# Side-chain preferences of a nanobody against dTDP-4-dehydrorhamnose 3,5-epimerase

The target was an actinomycete dTDP-4-dehydrorhamnose 3,5-epimerase, an enzyme of rhamnose biosynthesis. The site comprised a short strand flanked by loops and helical segments.

Target sequence: MDSLTIEGAYVFTPRVHGDERGSFHEWFHQDVQQKTGHTFGLAQANCSVSSRGVLRGVHFADVPPGQAKYVTCVRGAIMDVIVDLRVGSPTFGRHEAVRLDPDNRRCLFIAEGLGHAFLALTDDTMVIYLCSEPYTPQREHGVHPLDPELGIAWPSDMEFVISAKDAASPSLAEARESGLLPGYRECLDFYARP

Starting nanobody: EVQLVESGGGLVQPGGSLRLSCAASGFKIMFGFMSWVRQAPGKGLEWIGRIDYNGKTKYNPSLESLVTISRDNSKNTLYLQMNSLRAEDTATYYCARGLVRASGGSSRFDYWGQGTTVTVSS

In silico complex, binder last:
Amino acid sequence: MDSLTIEGAYVFTPRVHGDERGSFHEWFHQDVQQKTGHTFGLAQANCSVSSRGVLRGVHFADVPPGQAKYVTCVRGAIMDVIVDLRVGSPTFGRHEAVRLDPDNRRCLFIAEGLGHAFLALTDDTMVIYLCSEPYTPQREHGVHPLDPELGIAWPSDMEFVISAKDAASPSLAEARESGLLPGYRECLDFYARP
Amino acid sequence: EVQLVESGGGLVQPGGSLRLSCAASGFKIMFGFMSWVRQAPGKGLEWIGRIDYNGKTKYNPSLESLVTISRDNSKNTLYLQMNSLRAEDTATYYCARGLVRASGGSSRFDYWGQGTTVTVSS
Repeated sequence: MDSLTIEGAYVFTPRVHGDERGSFHEWFHQDVQQKTGHTFGLAQANCSVSSRGVLRGVHFADVPPGQAKYVTCVRGAIMDVIVDLRVGSPTFGRHEAVRLDPDNRRCLFIAEGLGHAFLALTDDTMVIYLCSEPYTPQREHGVHPLDPELGIAWPSDMEFVISAKDAASPSLAEARESGLLPGYRECLDFYARP
Repeated sequence: EVQLVESGGGLVQPGGSLRLSCAASGFKIMFGFMSWVRQAPGKGLEWIGRIDYNGKTKYNPSLESLVTISRDNSKNTLYLQMNSLRAEDTATYYCARGLVRASGGSSRFDYWGQGTTVTVSS
């Protein structure tokens, strides 16, 4: 397990076991909770298939209860981006990018209150992710993934395909000014719950 | 409603300079890619350059030394500065939005202005 510079985001590289029949790895194990120090109850598992250039995010949810995610890419490849949207965080407004693909087999843990986005780098890119809370649209929000204040350096040699909902998302500044973003203290209090 | 309105065209002497503006409404230019394109009389479209959401520019290599693209996000306005103008720079100049499209869209440039005409003549 590798920590990222944003507290609450972690990269897992599973051990791969192989022989002449193929390969096997455990991509999720319950000890994720012990290793990250975050409780993670599985409420929902999602699968998406995206064409090259599809850009999803930046998504976050109200805390409490937030929505922690555990993400892997099983076909194709993604540029996965975490954004610290927790107002008062020492890393507020910062982002980190991680490549996920079936060759590196990386998995990404994303704590409640963090923003999540990804760009599909190939056609037929398949992403599977586990969620700590079910889909709850009234508590789920976005920040525009192309907001220059975020400064995310998406590959500039492709056309992006963004849903109407994500394209209508506010800037980081607008989301902060309107009180839409989660509070860092509220997130820390939530993480400390048994 | 998305609209793009160019202005600042006109008659200019060879060797002169001109700054064109493109006022945008119905969307924020800071969330996308904005381009300048021109069309000389009787010719096809020639891409001049673009500015992306991070403010990074890219230019047609044949024009790179003659033009500068900038923007003012607070005024939602795109600019084209042209220097050392020549008779062959006589054209209608357009601003266009592109490279990002909503789900189900299919266009490199989805919105264009009406254009502003620049004439370089003594």

Numbering ran sequentially along each chain, without an antibody scheme. All structures and effects were computational predictions, and none was confirmed by experiment.

Initially, the binder's CDR3 paired with the target strand at Phe160 and Ile162. CDR2 met the target loop around Trp154, while CDR1 covered target His144 and Pro148 and reached Glu174. Each step modified the incumbent, the best design up to that point.

## 1. F31H and Y53W

Together, F31H in CDR1 and Y53W in CDR2 had a strongly negative predicted effect. Binder Phe31 had rested against target His144, Asp147, Pro148 and Ser171, while Tyr53 had contacted target Leu146 and Trp154 and hydrogen-bonded to the loop backbone. The variant could not be placed reliably, and the contributions of the two substitutions could not be separated.

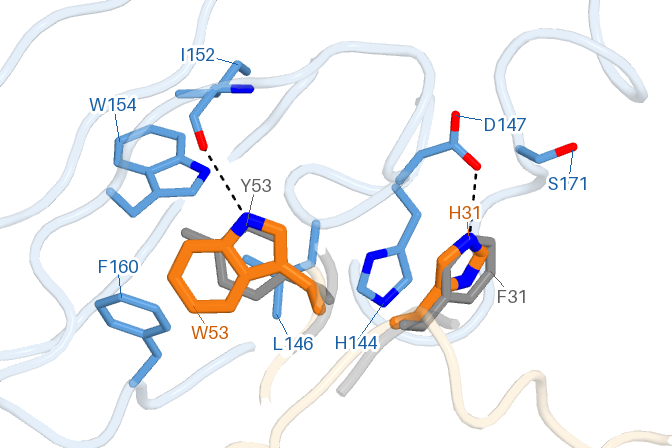
F31H and Y53W, with old side chains in gray, new ones in orange and target residues, including His144, Leu146 and Trp154, in blue. Each close-up shows one of several predicted models, with close polar atoms joined by dashes; the text follows the consensus of the predictions, so the two can differ.

## 2. I29F and S103E

The predicted effect of I29F with S103E was large and positive, and both were carried forward. In CDR3, Ser103 had only grazed target Val161 and Ile162, whereas Glu103 formed a main-chain hydrogen bond with Ile162. Binder position 29 made no steady target contact in either form, although nearby Phe31 gained contact with target Leu146. Longer strand pairing, a better-shaped CDR1 or both may have contributed.

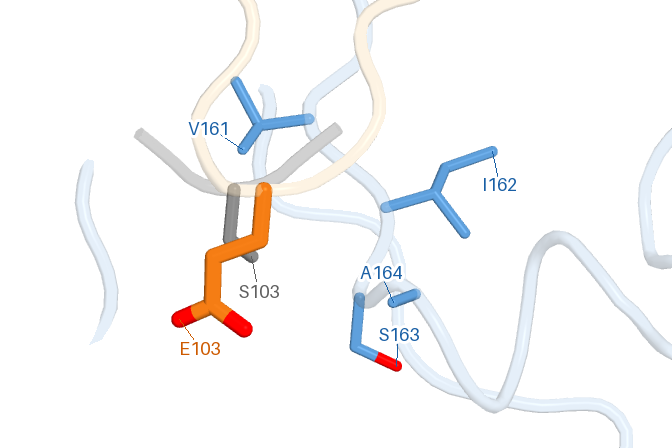
S103E beside target Val161, Ile162 and Ser163.

## 3. N54K and L99G

Combining N54K with L99G gave a strongly negative predicted effect. Binder Asn54 had touched target Gly151 and hydrogen-bonded to the Ile162-distal loop at the backbone of Ile152, while Leu99 had paired with target Phe160. No dependable binding mode remained. Lysine may have been too long for the loop, or glycine may have loosened CDR3.

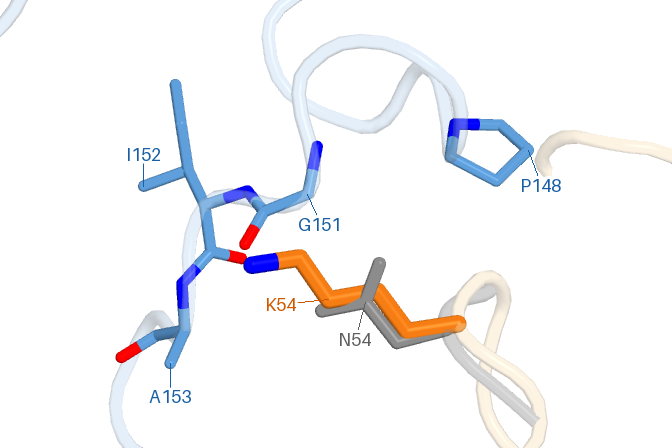
N54K laid onto the earlier design's pose, near target Gly151 and Ile152.

## 4. R101V

For R101V, the predicted effect was strongly negative. Arg101 in CDR3 had formed a salt bridge with target Glu159 and main-chain hydrogen bonds with Phe160 and Ile162. The variant lacked a reliable placement. Since valine generally suits strands, the loss of arginine's charge and reach seemed the likelier cause.

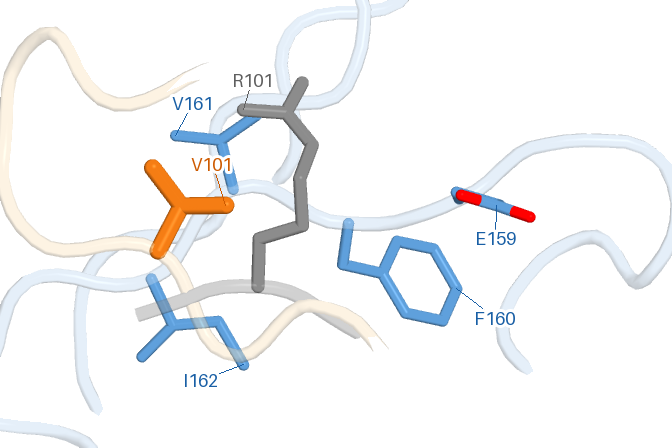
R101V beside the target stretch from Glu159 to Ile162.

## 5. Y53P

Y53P was about neutral in its predicted effect and was not retained. Proline gave up the binder tyrosine's hydrogen bonds to the backbone of target Ile152 and Trp154, and only brushed Leu146 and Pro148. Binder Arg101 also lost its packing against target Glu159. Binder Phe33, however, gained contact with Leu146, which may have compensated.

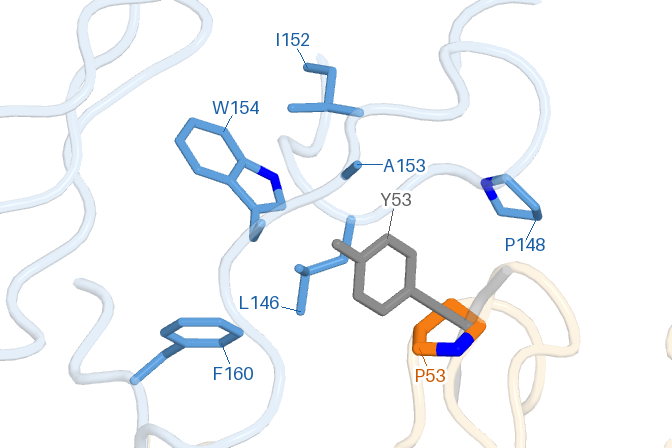
Y53P near target Leu146, Pro148 and Trp154.

## 6. N54Q and A102V

A negative predicted effect followed from N54Q with A102V. The longer Gln54 moved the binder's hydrogen bond from the backbone of target Ile152 to that of Gly151. In CDR3, Ala102 had scarcely reached target Ile162, whereas Val102 lay against Ala164 and Ala167. This step alone could not assign the loss to either substitution.

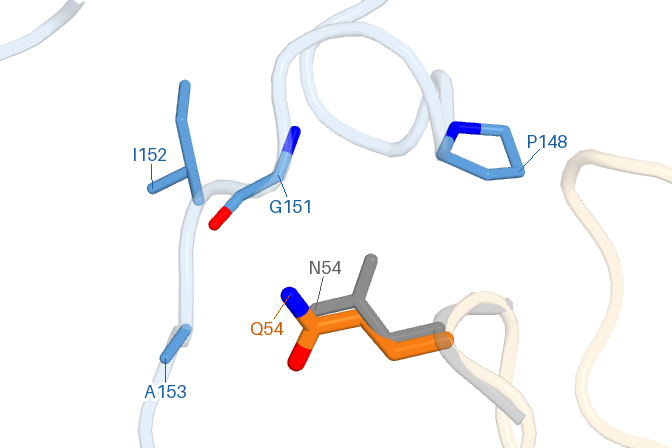
N54Q beside target Gly151 and Ile152.

## 7. N54W

N54W had a large negative predicted effect. The binder's small amide had fitted against target Gly151 and bonded to the Ile152 backbone, and with tryptophan no credible complex emerged. The indole was probably too bulky for so close an approach to the loop.

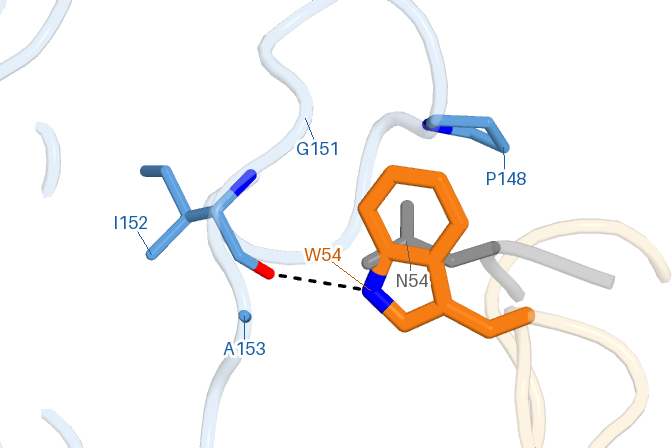
N54W near target Pro148, Gly151 and Ile152.

## 8. A102V

On its own, A102V had a positive predicted effect and entered the incumbent. Valine replaced a marginal contact with target Ile162 by packing against the helical Ala164 and Ala167, a small nonpolar patch that plausibly suited its methyl groups. Binder Arg108 also gained a backbone hydrogen bond to target Glu159. By comparison, N54Q appeared responsible for the loss in step 6.

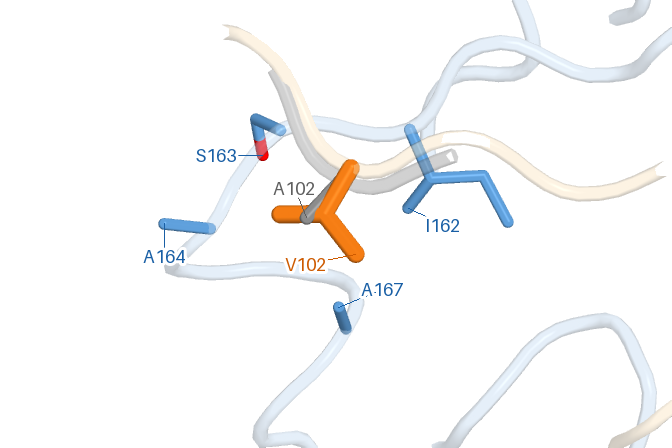
A102V beside target Ala164 and Ala167.

## 9. F31Y and F33L

The CDR1 pair F31Y and F33L was strongly negative in predicted effect. Binder Phe31 had nestled among target His144, Leu146, Asp147, Pro148 and Ser171, and Phe33 had covered target Ser156 and Phe160. With both side chains altered, the binder's position became uncertain.

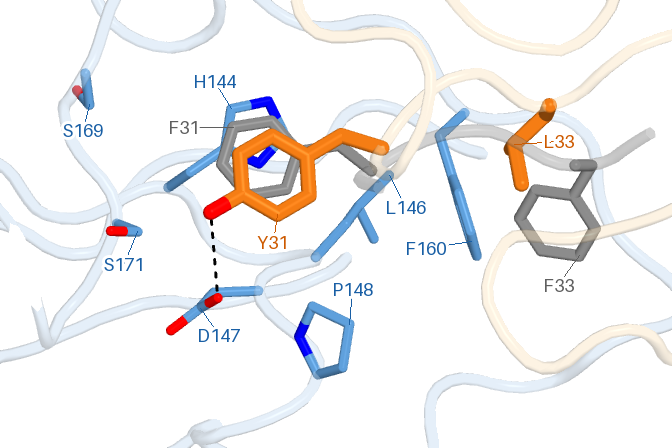
F31Y and F33L with target His144, Pro148, Phe160 and Ser171.

## 10. F31Y

F31Y alone also produced a strongly negative predicted effect. One added hydroxyl left the binder without a reliable placement, suggesting that the target surface around His144 and Ser171 lacked room or a polar partner for it. This substitution could account for step 9, leaving the effect of F33L unknown.

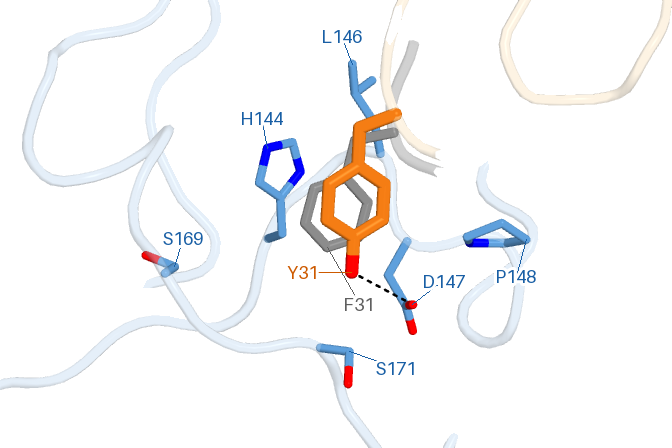
F31Y among target His144, Asp147, Pro148 and Ser171.

## 11. F33Y

With F33Y, the predicted effect was large and negative. Binder Tyr33 still lay against target Phe160 but no longer against Ser156. The hydroxyl may have been costly to bury, although this modest contact change did not explain the size of the loss.

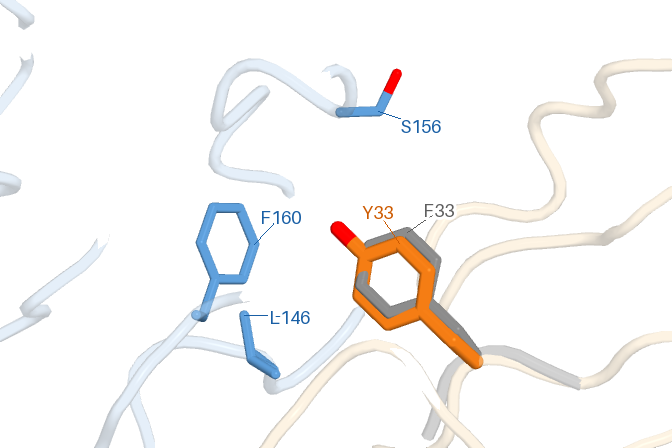
F33Y near target Leu146, Ser156 and Phe160.

## 12. E103D

The predicted effect of E103D was essentially neutral, so the incumbent kept Glu103. Both residues paired with the backbone of target Ile162 and touched Ser163, though binder Val100 lost contact with target Leu146 in the variant. An interaction made through the main chain would be expected to tolerate a shorter side chain.

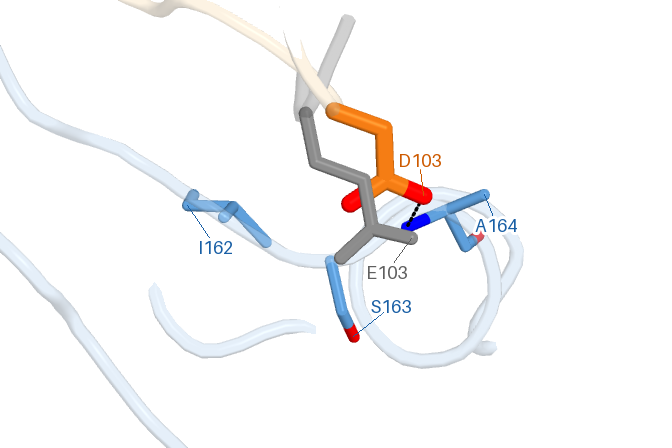
E103D beside target Ile162 and Ser163.

## 13. K28R

K28R gave a positive predicted effect and was adopted. Lysine and arginine at this CDR1 position both formed a salt bridge with target Glu174. The contacts thus offered no explanation, though the broader guanidinium group may have met the carboxylate with better geometry.

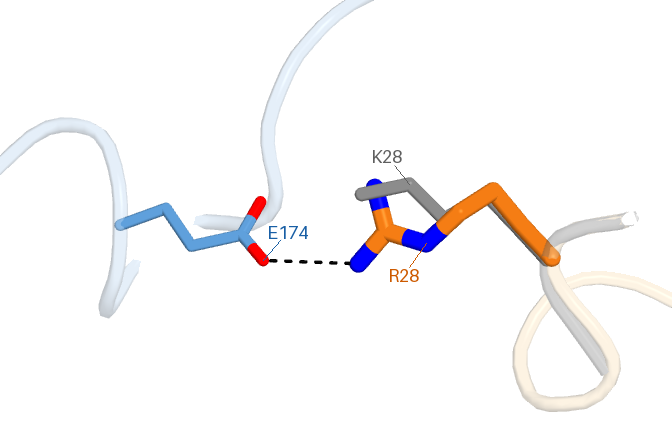
K28R opposite target Glu174.

## 14. R108G

The predicted effect of R108G was positive, making this variant the incumbent. By this stage, binder Arg108 only skimmed target Glu159. Gly108 hydrogen-bonded to that residue through its backbone, and neighbouring Ser107 gained a hydrogen bond to it too. Removing the long side chain may have let CDR3 settle around the carboxylate.

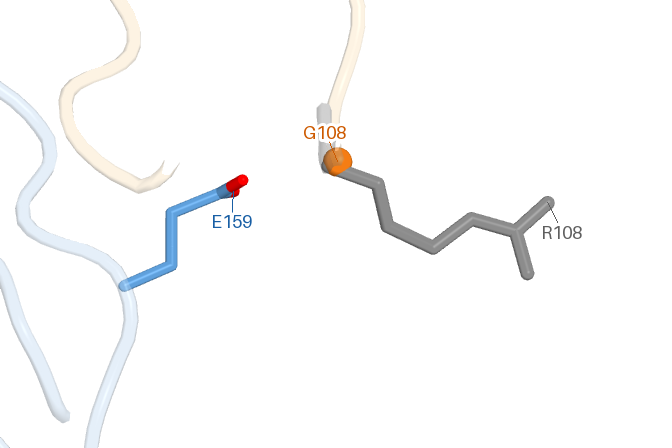
R108G near target Glu159.

## 15. S107N

S107N had a negative predicted effect. Asparagine made only fleeting contact with target Glu159, where serine had hydrogen-bonded, and binder Arg101 lost its salt bridge to the same residue. The larger amide probably disturbed a closely fitted polar network.

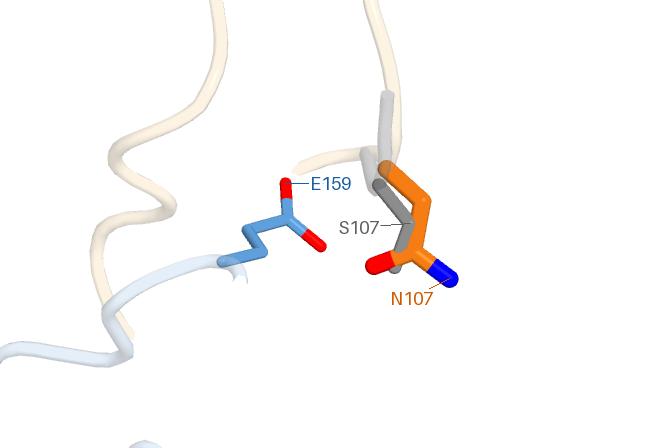
S107N beside target Glu159.

## 16. F31K

For F31K, the predicted effect was strongly negative. The incumbent's Phe31 ring had lain against target His144, Asp147 and Ser171, and the variant found no trustworthy placement. Despite the nearby aspartate, a flexible cation apparently could not replace a flat nonpolar ring.

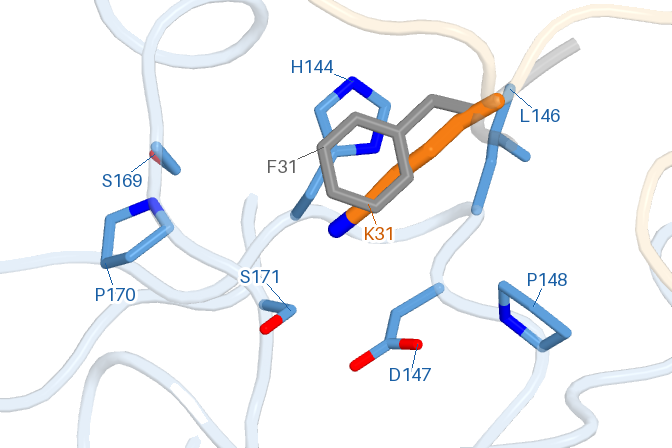
F31K laid onto the earlier design's pose, among target His144, Asp147 and Ser171.

## 17. V102H

V102H proved negative in predicted effect. Histidine kept contact with target Ala167 but not Ala164, and binder Glu103 lost its pairing with target Ile162. Binder Arg50 lost its bond to the target Ser156 backbone, and Val100 its contact with target Leu146. The larger, more polar ring may have displaced CDR3.

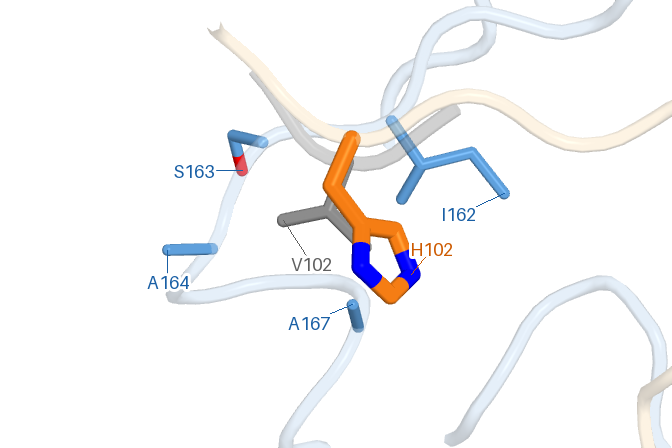
V102H near target Ile162, Ala164 and Ala167.

## 18. G98S

G98S brought a large negative predicted effect. Neither residue at this CDR3 position contacted the target steadily. Elsewhere, binder Arg50 lost a hydrogen bond to target Ser156 and Tyr53 its packing against target Trp154, while Phe31 regained target Pro148. The cause was presumably indirect, perhaps a loop conformation that required glycine.

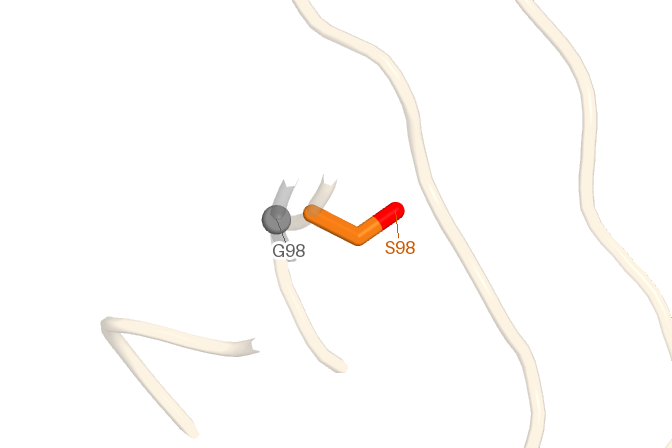
G98S, with no target residue close enough to be drawn.

## The resulting design and the preferences of the site

The best design was the incumbent from step 14, carrying K28R, I29F, A102V, S103E and R108G. It ranked far above the start, and its interface was predicted with confidence.

Final nanobody: EVQLVESGGGLVQPGGSLRLSCAASGFRFMFGFMSWVRQAPGKGLEWIGRIDYNGKTKYNPSLESLVTISRDNSKNTLYLQMNSLRAEDTATYYCARGLVRVEGGSSGFDYWGQGTTVTVSS

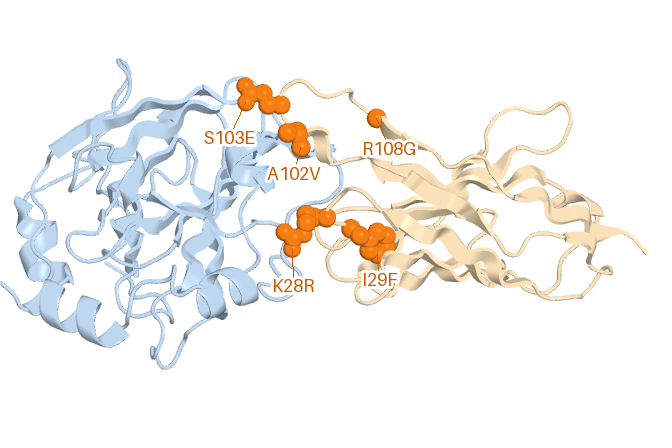
The whole final complex, with the target in pale blue, the binder in pale orange and side chains differing from the start as orange spheres.

The predictions favored a CDR3 that paired with target Phe160 and Ile162 through the backbone of binder positions 99, 101 and 103, the last accepting either glutamate or aspartate. Target Glu159 was best served by binder Arg101, Ser107 and Gly108, and the target's Ala164 and Ala167 by a compact, nonpolar valine at binder position 102. In CDR1, they favored unsubstituted phenyl rings at positions 31 and 33, and arginine at 28 opposite target Glu174. Binder Phe29 was never assessed apart from S103E. In CDR2, the short amide of Asn54 was preferred against the target loop, whereas position 53 tolerated proline.

The predictions weighed against adding hydroxyls to binder Phe31 or Phe33, placing a lysine at position 31, exchanging Arg101 for valine, and introducing larger residues in place of Asn54, Gly98, Val102 or Ser107.